Mutations in a minibinder against a 4'-phosphopantetheinyl transferase domain

The target was a 4'-phosphopantetheinyl transferase domain-containing protein from the Terrabacteria group, or possibly a single domain of it.

Target sequence: MAARFAAKEAVMKALGVGLGNVRFREIEVTKDSSGRPSLTLHGTAAQLAADTGVRRWHLSLSHTSTVAEALVIAE

Starting binder sequence: FPIALVNGNGNPFIALSSKEPINAKRLSKLLKEIIEQLSEKELKRLKKQLESARKSKEENIRKGISEAISEIEKILQ

Folding the sequences together gives this model.
């Protein structure tokens, strides 16, 4: 799904890394109990986020028939 | 076009991924969706981070951030 790919790409940008440092499968896009998109990081991605001081992620997804995009906030 | 906004320490805190160049309206819409989920305390923190990020970059990003700050201010009134 293009929106999930955009979300993972945005997470890597926020962490300042590329695929060589973390894997896409380590960045999981889920839904919370309200059905809103949410992020869970695993493995190396989780460790890198912790090492850089990130404690929380916020995610917003949007798409039209032609554009998929994601915005993440690392706190 | 991935975009990263940095906090006052120089570390990225907001990142956007899109296949199209961002404009102010789309950026503010994405931020508003997060803003609507946040507590008053979280909104005050986000506003400060957005104010810092507004200083640095492209006009469309500055305008989108300004619109998001205005939305936060309306909620906090």
């Amino acid at each position: 799904m293009a929106a999930r790919f955009a979300a993972k790409e945005a997470v890597m940008k926020a962490l300042g890394v590329g695929l060589g440092n973390v894997r896409f499968r380590e960045i999981e896009v889920t839904k919370d109990s309200s059905g809103r998109p949410s992020l869970t990081l695993h493995g190396t991605a989780a460790q890198l986020a912790a090492d850089t001081g990130v404690r929380r992620w916020h995610l917003s997804l949007s798409h039209t028939s032609t554009v998929a995009e994601a915005l993440v906030i690392a706190e | 076009f991935p975009i990263a906004l940095v906090n006052g320490n120089g570390n990225p805190f907001i990142a956007l991924s899109s296949k199209e160049p961002i404009n102010a309206k789309r950026l503010s819409k994405l931020l508003k969706e997060i803003i609507e989920q946040l507590s008053e305390k979280e909104l005050k923190r986000l506003k400060k981070q957005l104010e810092s990020a507004r200083k640095s970059k492209e006009e469309n990003i500055r305008k989108g951030i300004s619109e998001a700050i205005s939305e936060i201010e309306k909620i906090l009134q």

Nothing was measured at the bench; all structures and outcomes described here were computed predictions.

The first candidate combined P2Y and I34K. Binder P2, on the first strand, had rested against target K13, and I34, on the first helix, against target H58, L59, S60 and I73. Predicted affinity was far lower than for the starting design, which remained the baseline. No reliable binding pose emerged. Burying a lysine charge in place of isoleucine was a plausible cause, though the two mutations were not tested separately.

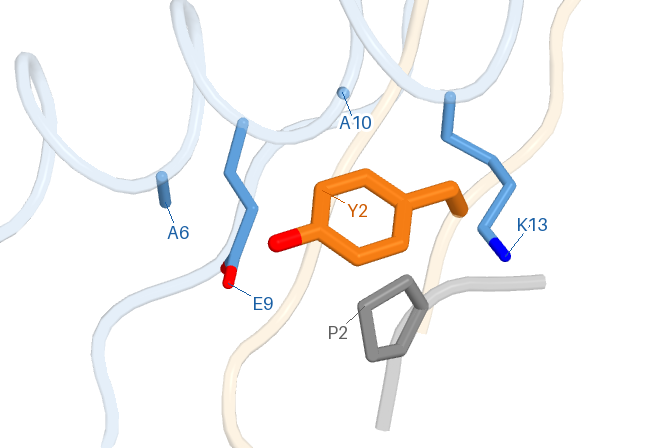
P2Y overlaid on the earlier design's pose, with the old side chain in gray, the new one in orange, and target A6, E9, A10 and K13 in blue. Dashes in these pictures mark polar contacts in a single prediction; some don't hold up in repeat predictions, and the text doesn't count them.

I14N changed a residue of the binder's second strand that lay against target L71 and I73. The candidate came out far behind in the prediction, and its position on the target was uncertain. A polar amide was probably a poor partner for these aliphatic side chains, which offer it no hydrogen bonds.

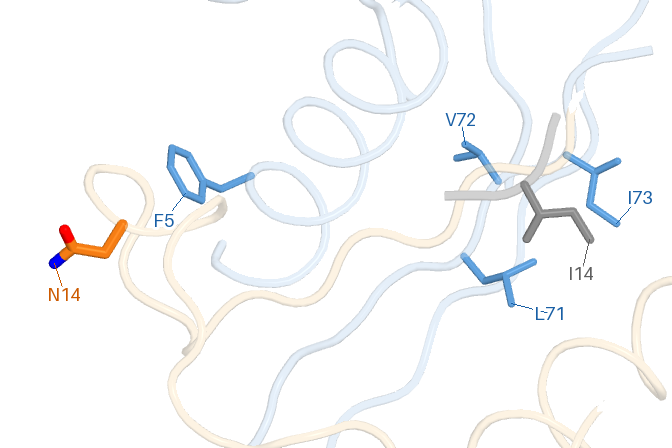
I14N superimposed on the earlier design's pose, near target L71, V72 and I73.

F13Q and L30F were made together. Binder F13 had shared a backbone hydrogen bond with target A74. L30, on the first helix, had nestled among target S60, L61, E69 and L71, its backbone bonded to S60. Predicted affinity fell sharply, and the model could not place the binder with confidence. A rigid ring may have crowded the leucine's site, but losing the aromatic residue at position 13 could also have mattered.

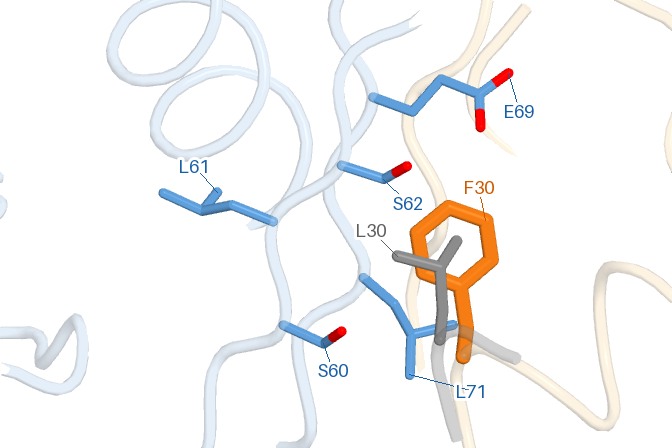
L30F with target S60, L61, S62, E69 and L71.

Next, F13S was paired with I34Y, altering the binder residue bonded to target A74 and the isoleucine covering target H58, L59, S60 and I73. This pair finished far behind the baseline in the prediction, without a dependable pose. Tyrosine might have been too large for the space, or serine too weak a strand former; the result did not distinguish the two.

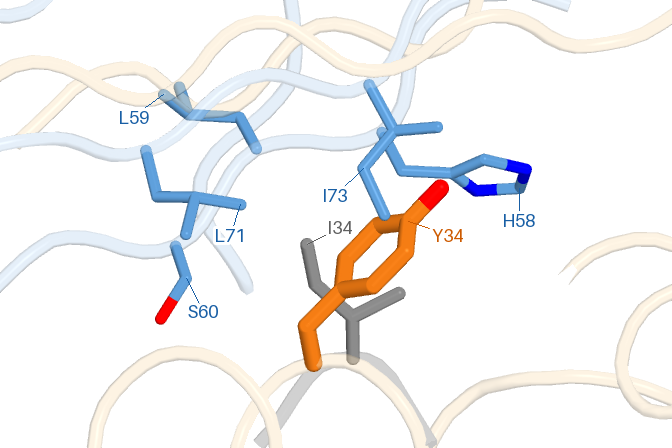
I34Y laid onto the earlier design's pose, beside target H58, L59, S60 and I73.

F13Y added a hydroxyl to binder F13, whose link to the target had been the backbone bond with A74. Predicted affinity was higher, and this candidate became the baseline. Y13 kept that bond and also leaned on target A14. Tyrosine may have suited a partly exposed position by retaining the ring while presenting a polar tip to water.

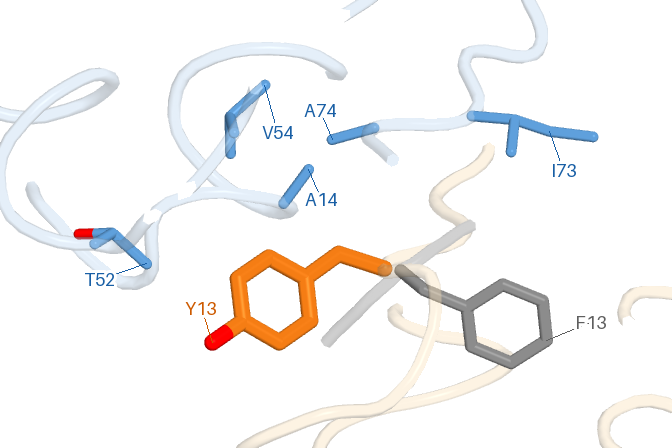
F13Y among target A14, T52, V54 and A74.

R26T replaced an arginine on the binder's first helix that formed a salt bridge with target E69. It came out behind in the prediction. The threonine only grazed target S62 and E69. Binder L30 shifted its contact from target E69 to S62, binder A4 left target K13, and binder S17 gained a hydrogen bond to the backbone of target A6. The missing charge pair was the simplest explanation.

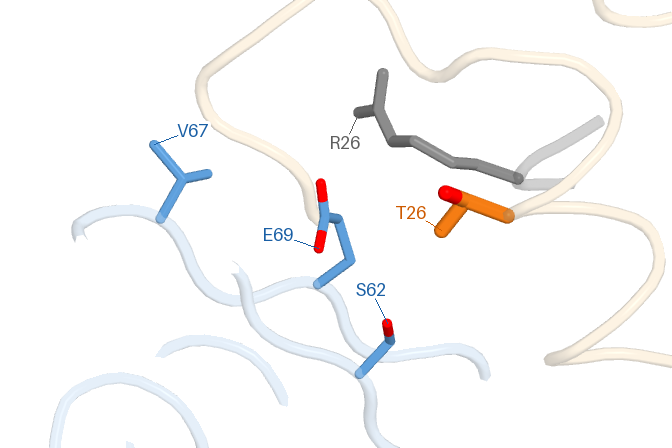
R26T near target S62, V67 and E69.

Another candidate carried I3L and L30Y. Binder I3 had only brushed target K13, whereas L30 sat against target S60, L61, E69 and L71. The prediction put it far behind. L3 made no consistent target contact. Y30 touched target S62, E69 and L71 and hydrogen-bonded to E69, but gave up S60 and L61. A poor fit of the ring seemed the likelier cause, although I3L was not ruled out.

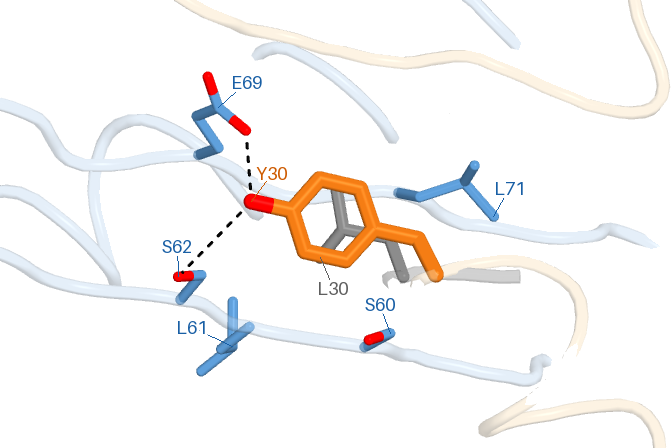
L30Y beside target S60, L61, S62, E69 and L71.

E42Q was introduced with N60K. Binder E42, on the second helix, had formed a salt bridge with target R56 while lying near the like charge of target E75; binder N60, on the third helix, had no lasting target contact. The pair came out ahead in the prediction, and both entered the baseline. Q42 lay against target E75 and hydrogen-bonded to it, while K60 stayed off the interface. Binder P12 gained contact with target I73, and Y13 lost target A14. Relief of charge repulsion may have outweighed the lost salt bridge, but neither mutation was isolated.

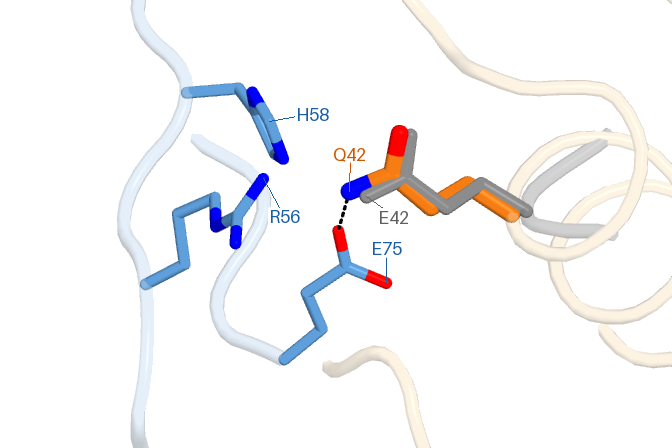
E42Q with target R56, H58 and E75.

Y13F then removed the hydroxyl from binder Y13, which was bonded through its backbone to target A74. Predicted affinity was much lower. F13 retained the bond and made contact with target T52, V54 and A74, so the contacts did not explain the drop. The result did agree with the earlier preference for tyrosine.

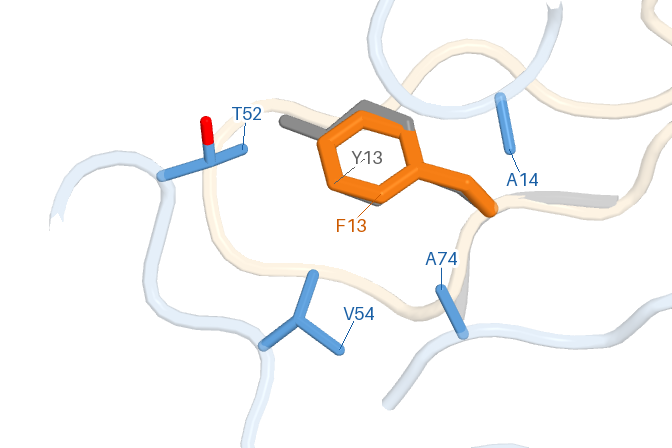
Y13F near target A14, T52, V54 and A74.

Y13F was also combined with L30K, changing both the binder's backbone partner for target A74 and the leucine seated on target S60, L61, E69 and L71. The candidate trailed the baseline by a wide margin in the prediction. F13 kept its backbone bond. K30 touched target S60, E69 and L71 and hydrogen-bonded to S62, but lost L61 and the bond to S60. Binder P12 parted from target I73 and E75, and binder Q37 from target R36. Since Y13F alone had been so costly, the lysine's share could not be judged.

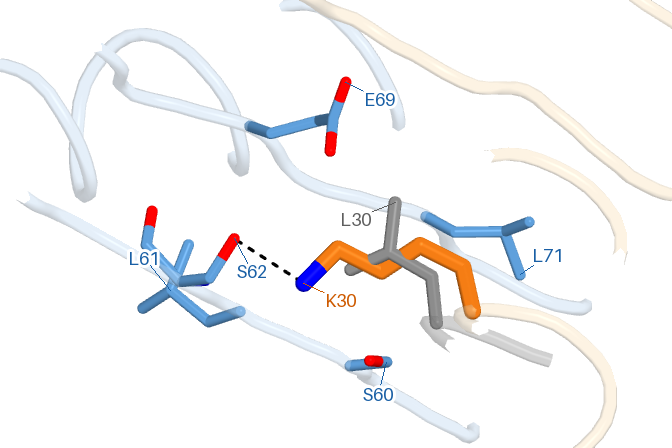
L30K among target S60, L61, S62, E69 and L71.

I14V trimmed one carbon from the binder side chain resting on target L71 and I73. Predicted affinity dropped steeply, and no trustworthy pose was found. Valine is hydrophobic and favors strands, so this result, taken with I14N, suggested that the site needed isoleucine's reach as well as its nonpolar character.

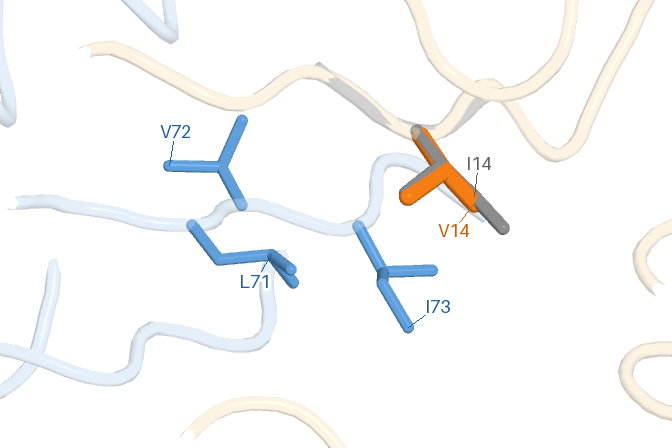
I14V with target L71, V72 and I73.

L16I moved the branch point of a leucine on the binder's second strand, then in only faint contact with target A10, A70 and L71. The candidate fell behind in the prediction. I16 settled against target L71, but binder P12 lost target I73, and Q42 lost its bond and packing with target E75. Branching next to the backbone may have shifted how the binder sat.

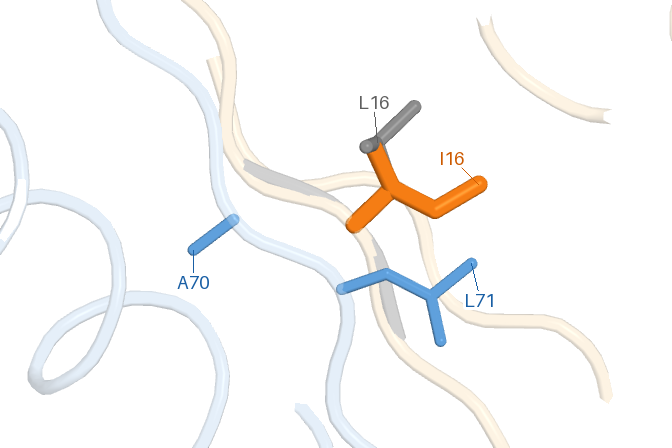
L16I beside target A70 and L71.

K19S shortened a binder loop residue just past the second strand, where lysine had skimmed target F5 and A68. Predicted affinity rose, and the mutation was carried into the baseline. S19 hydrogen-bonded with the backbone of target A68, including through its own backbone, while binder A15 lost contact with target A10. The small residue probably let the loop approach and extend the strand pairing.

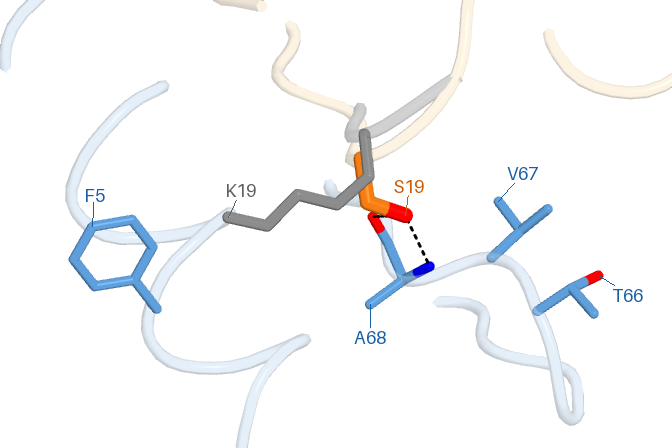
K19S near target F5, T66, V67 and A68.

A15F and L46A came together. Binder A15 had faced target K13 and A14 while pairing with the backbone of target V72, and L46, on the second helix, had touched target I73. This candidate landed far behind in the prediction, with no well-defined pose. Phenylalanine may have found no room against the target helix, and alanine may have left a hydrophobic gap; either could have been responsible.

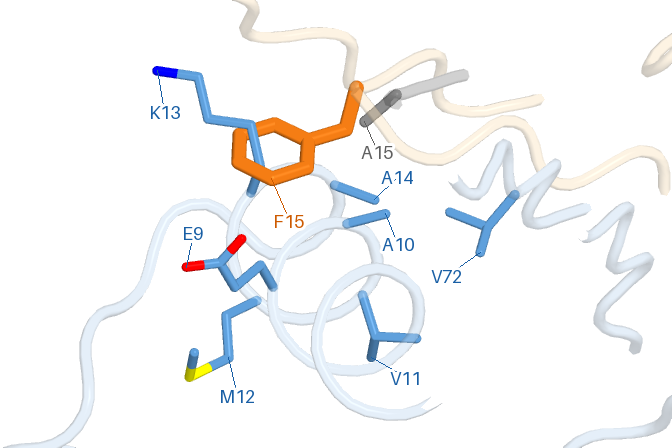
A15F overlaid on the earlier design's pose, with target A10, K13, A14 and V72.

L16T put a small polar residue where the binder's leucine now lay against target L71. The result was lower predicted affinity. T16 still touched L71 and added a hydrogen bond to the backbone of target A70, so the contacts gave no clear reason. Threonine and isoleucine both branch next to the backbone, hinting that leucine's shape mattered here.

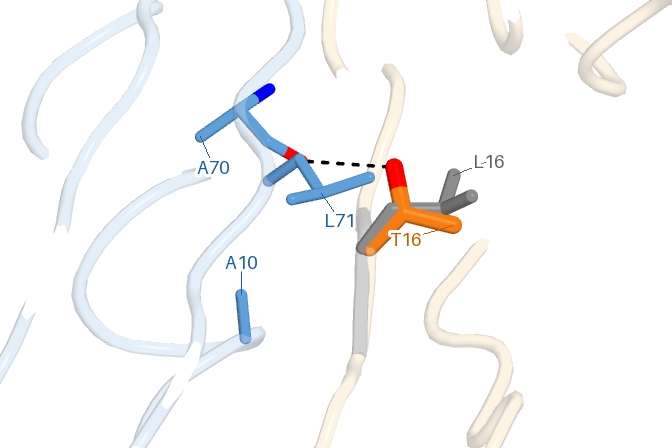
L16T with target A10, A70 and L71.

E33Q neutralized a glutamate on the binder's first helix that hydrogen-bonded to target S60. Predicted affinity was essentially unchanged, and the baseline kept E33. Q33 stayed against S60 without the bond, suggesting that neither the bond nor the charge contributed much.

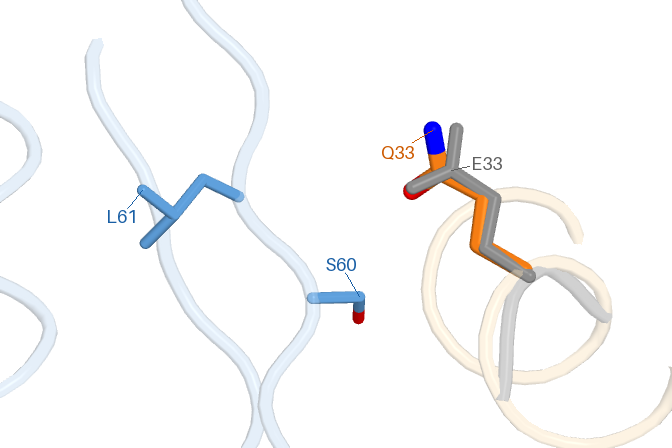
E33Q beside target S60 and L61.

L30M gave the binder a longer, unbranched side chain at the site formed by target S60, L61, E69 and L71. In the prediction it came out far behind. M30 kept those neighbors and reached target S62 and A70, but lost the backbone bond to S60. Binder Y13 lost its packing against target A74, and I14 against target L71, while A15 regained target A10. Methionine may have nudged the binder out of the seat that compact leucine allowed.

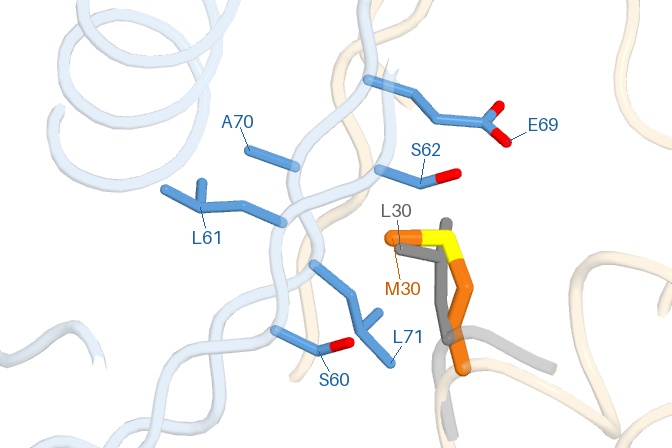
L30M among target S60, L61, S62, E69, A70 and L71.

S17V replaced a serine on the binder's second strand that touched target A6 and A10, hydrogen-bonded to E9 and paired with the backbone of A70. Predicted affinity was lower than the baseline's. V17 kept the pairing and lay against target A6, E9 and A10, but had no hydroxyl to offer E9, which likely accounted for the loss. Binder A15 regained target A10, whereas A4 and R26 lost their packing against target K13 and E69, respectively.

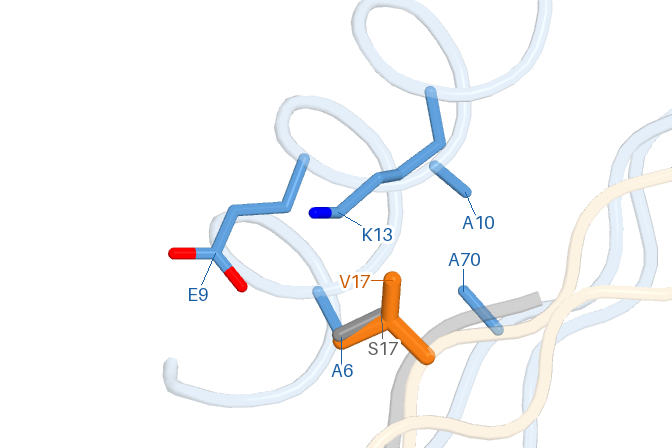
S17V near target A6, E9, A10, K13 and A70.

The best design overall carried F13Y, K19S, E42Q and N60K. Its predicted affinity was far higher than that of the starting design, and its interface was modelled with confidence.

Final binder sequence: FPIALVNGNGNPYIALSSSEPINAKRLSKLLKEIIEQLSEKQLKRLKKQLESARKSKEEKIRKGISEAISEIEKILQ

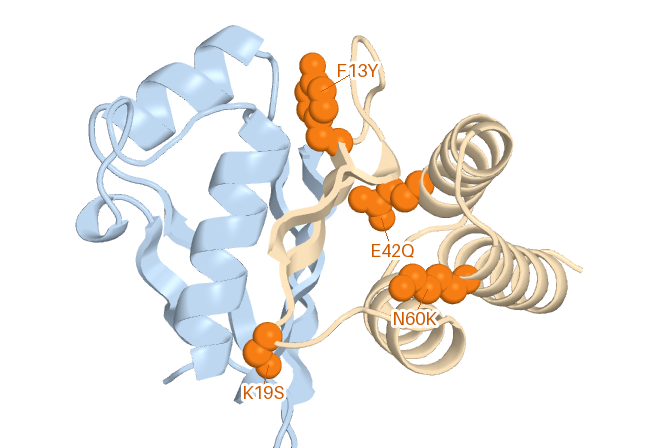
The whole final complex, with the target in pale blue, the binder in pale orange and the side chains changed from the start as orange spheres.

Taken together, the predictions favored a binder strand paired along the target's own, with binder Y13, A15, S17 and S19 bonded to the backbones of target A74, V72, A70 and A68. Along this stretch they preferred tyrosine over phenylalanine at 13, isoleucine at 14 against target L71 and I73, leucine at 16, a serine hydroxyl at 17 for target E9, and a small serine at 19. On the binder's first helix they favored arginine at 26 opposite target E69 and leucine at 30, while position 33 accepted glutamate or glutamine. Less certain, because it came from paired mutations, was the support for a small residue at 15, aliphatic residues at 34 and 46 over target I73, and a neutral amide at 42 beside target E75.

The predictions argued against shortening binder I14 or making it polar, against isoleucine or threonine at 16, and against removing the partners of target E9 and E69. Methionine at 30 was disfavored, as was every candidate with a ring or a charge at 30 or 34, though each of those carried a second mutation. A side chain that touched more of the target did not reliably raise predicted affinity; keeping the strand pairing and the close hydrophobic fit around it appeared to matter more.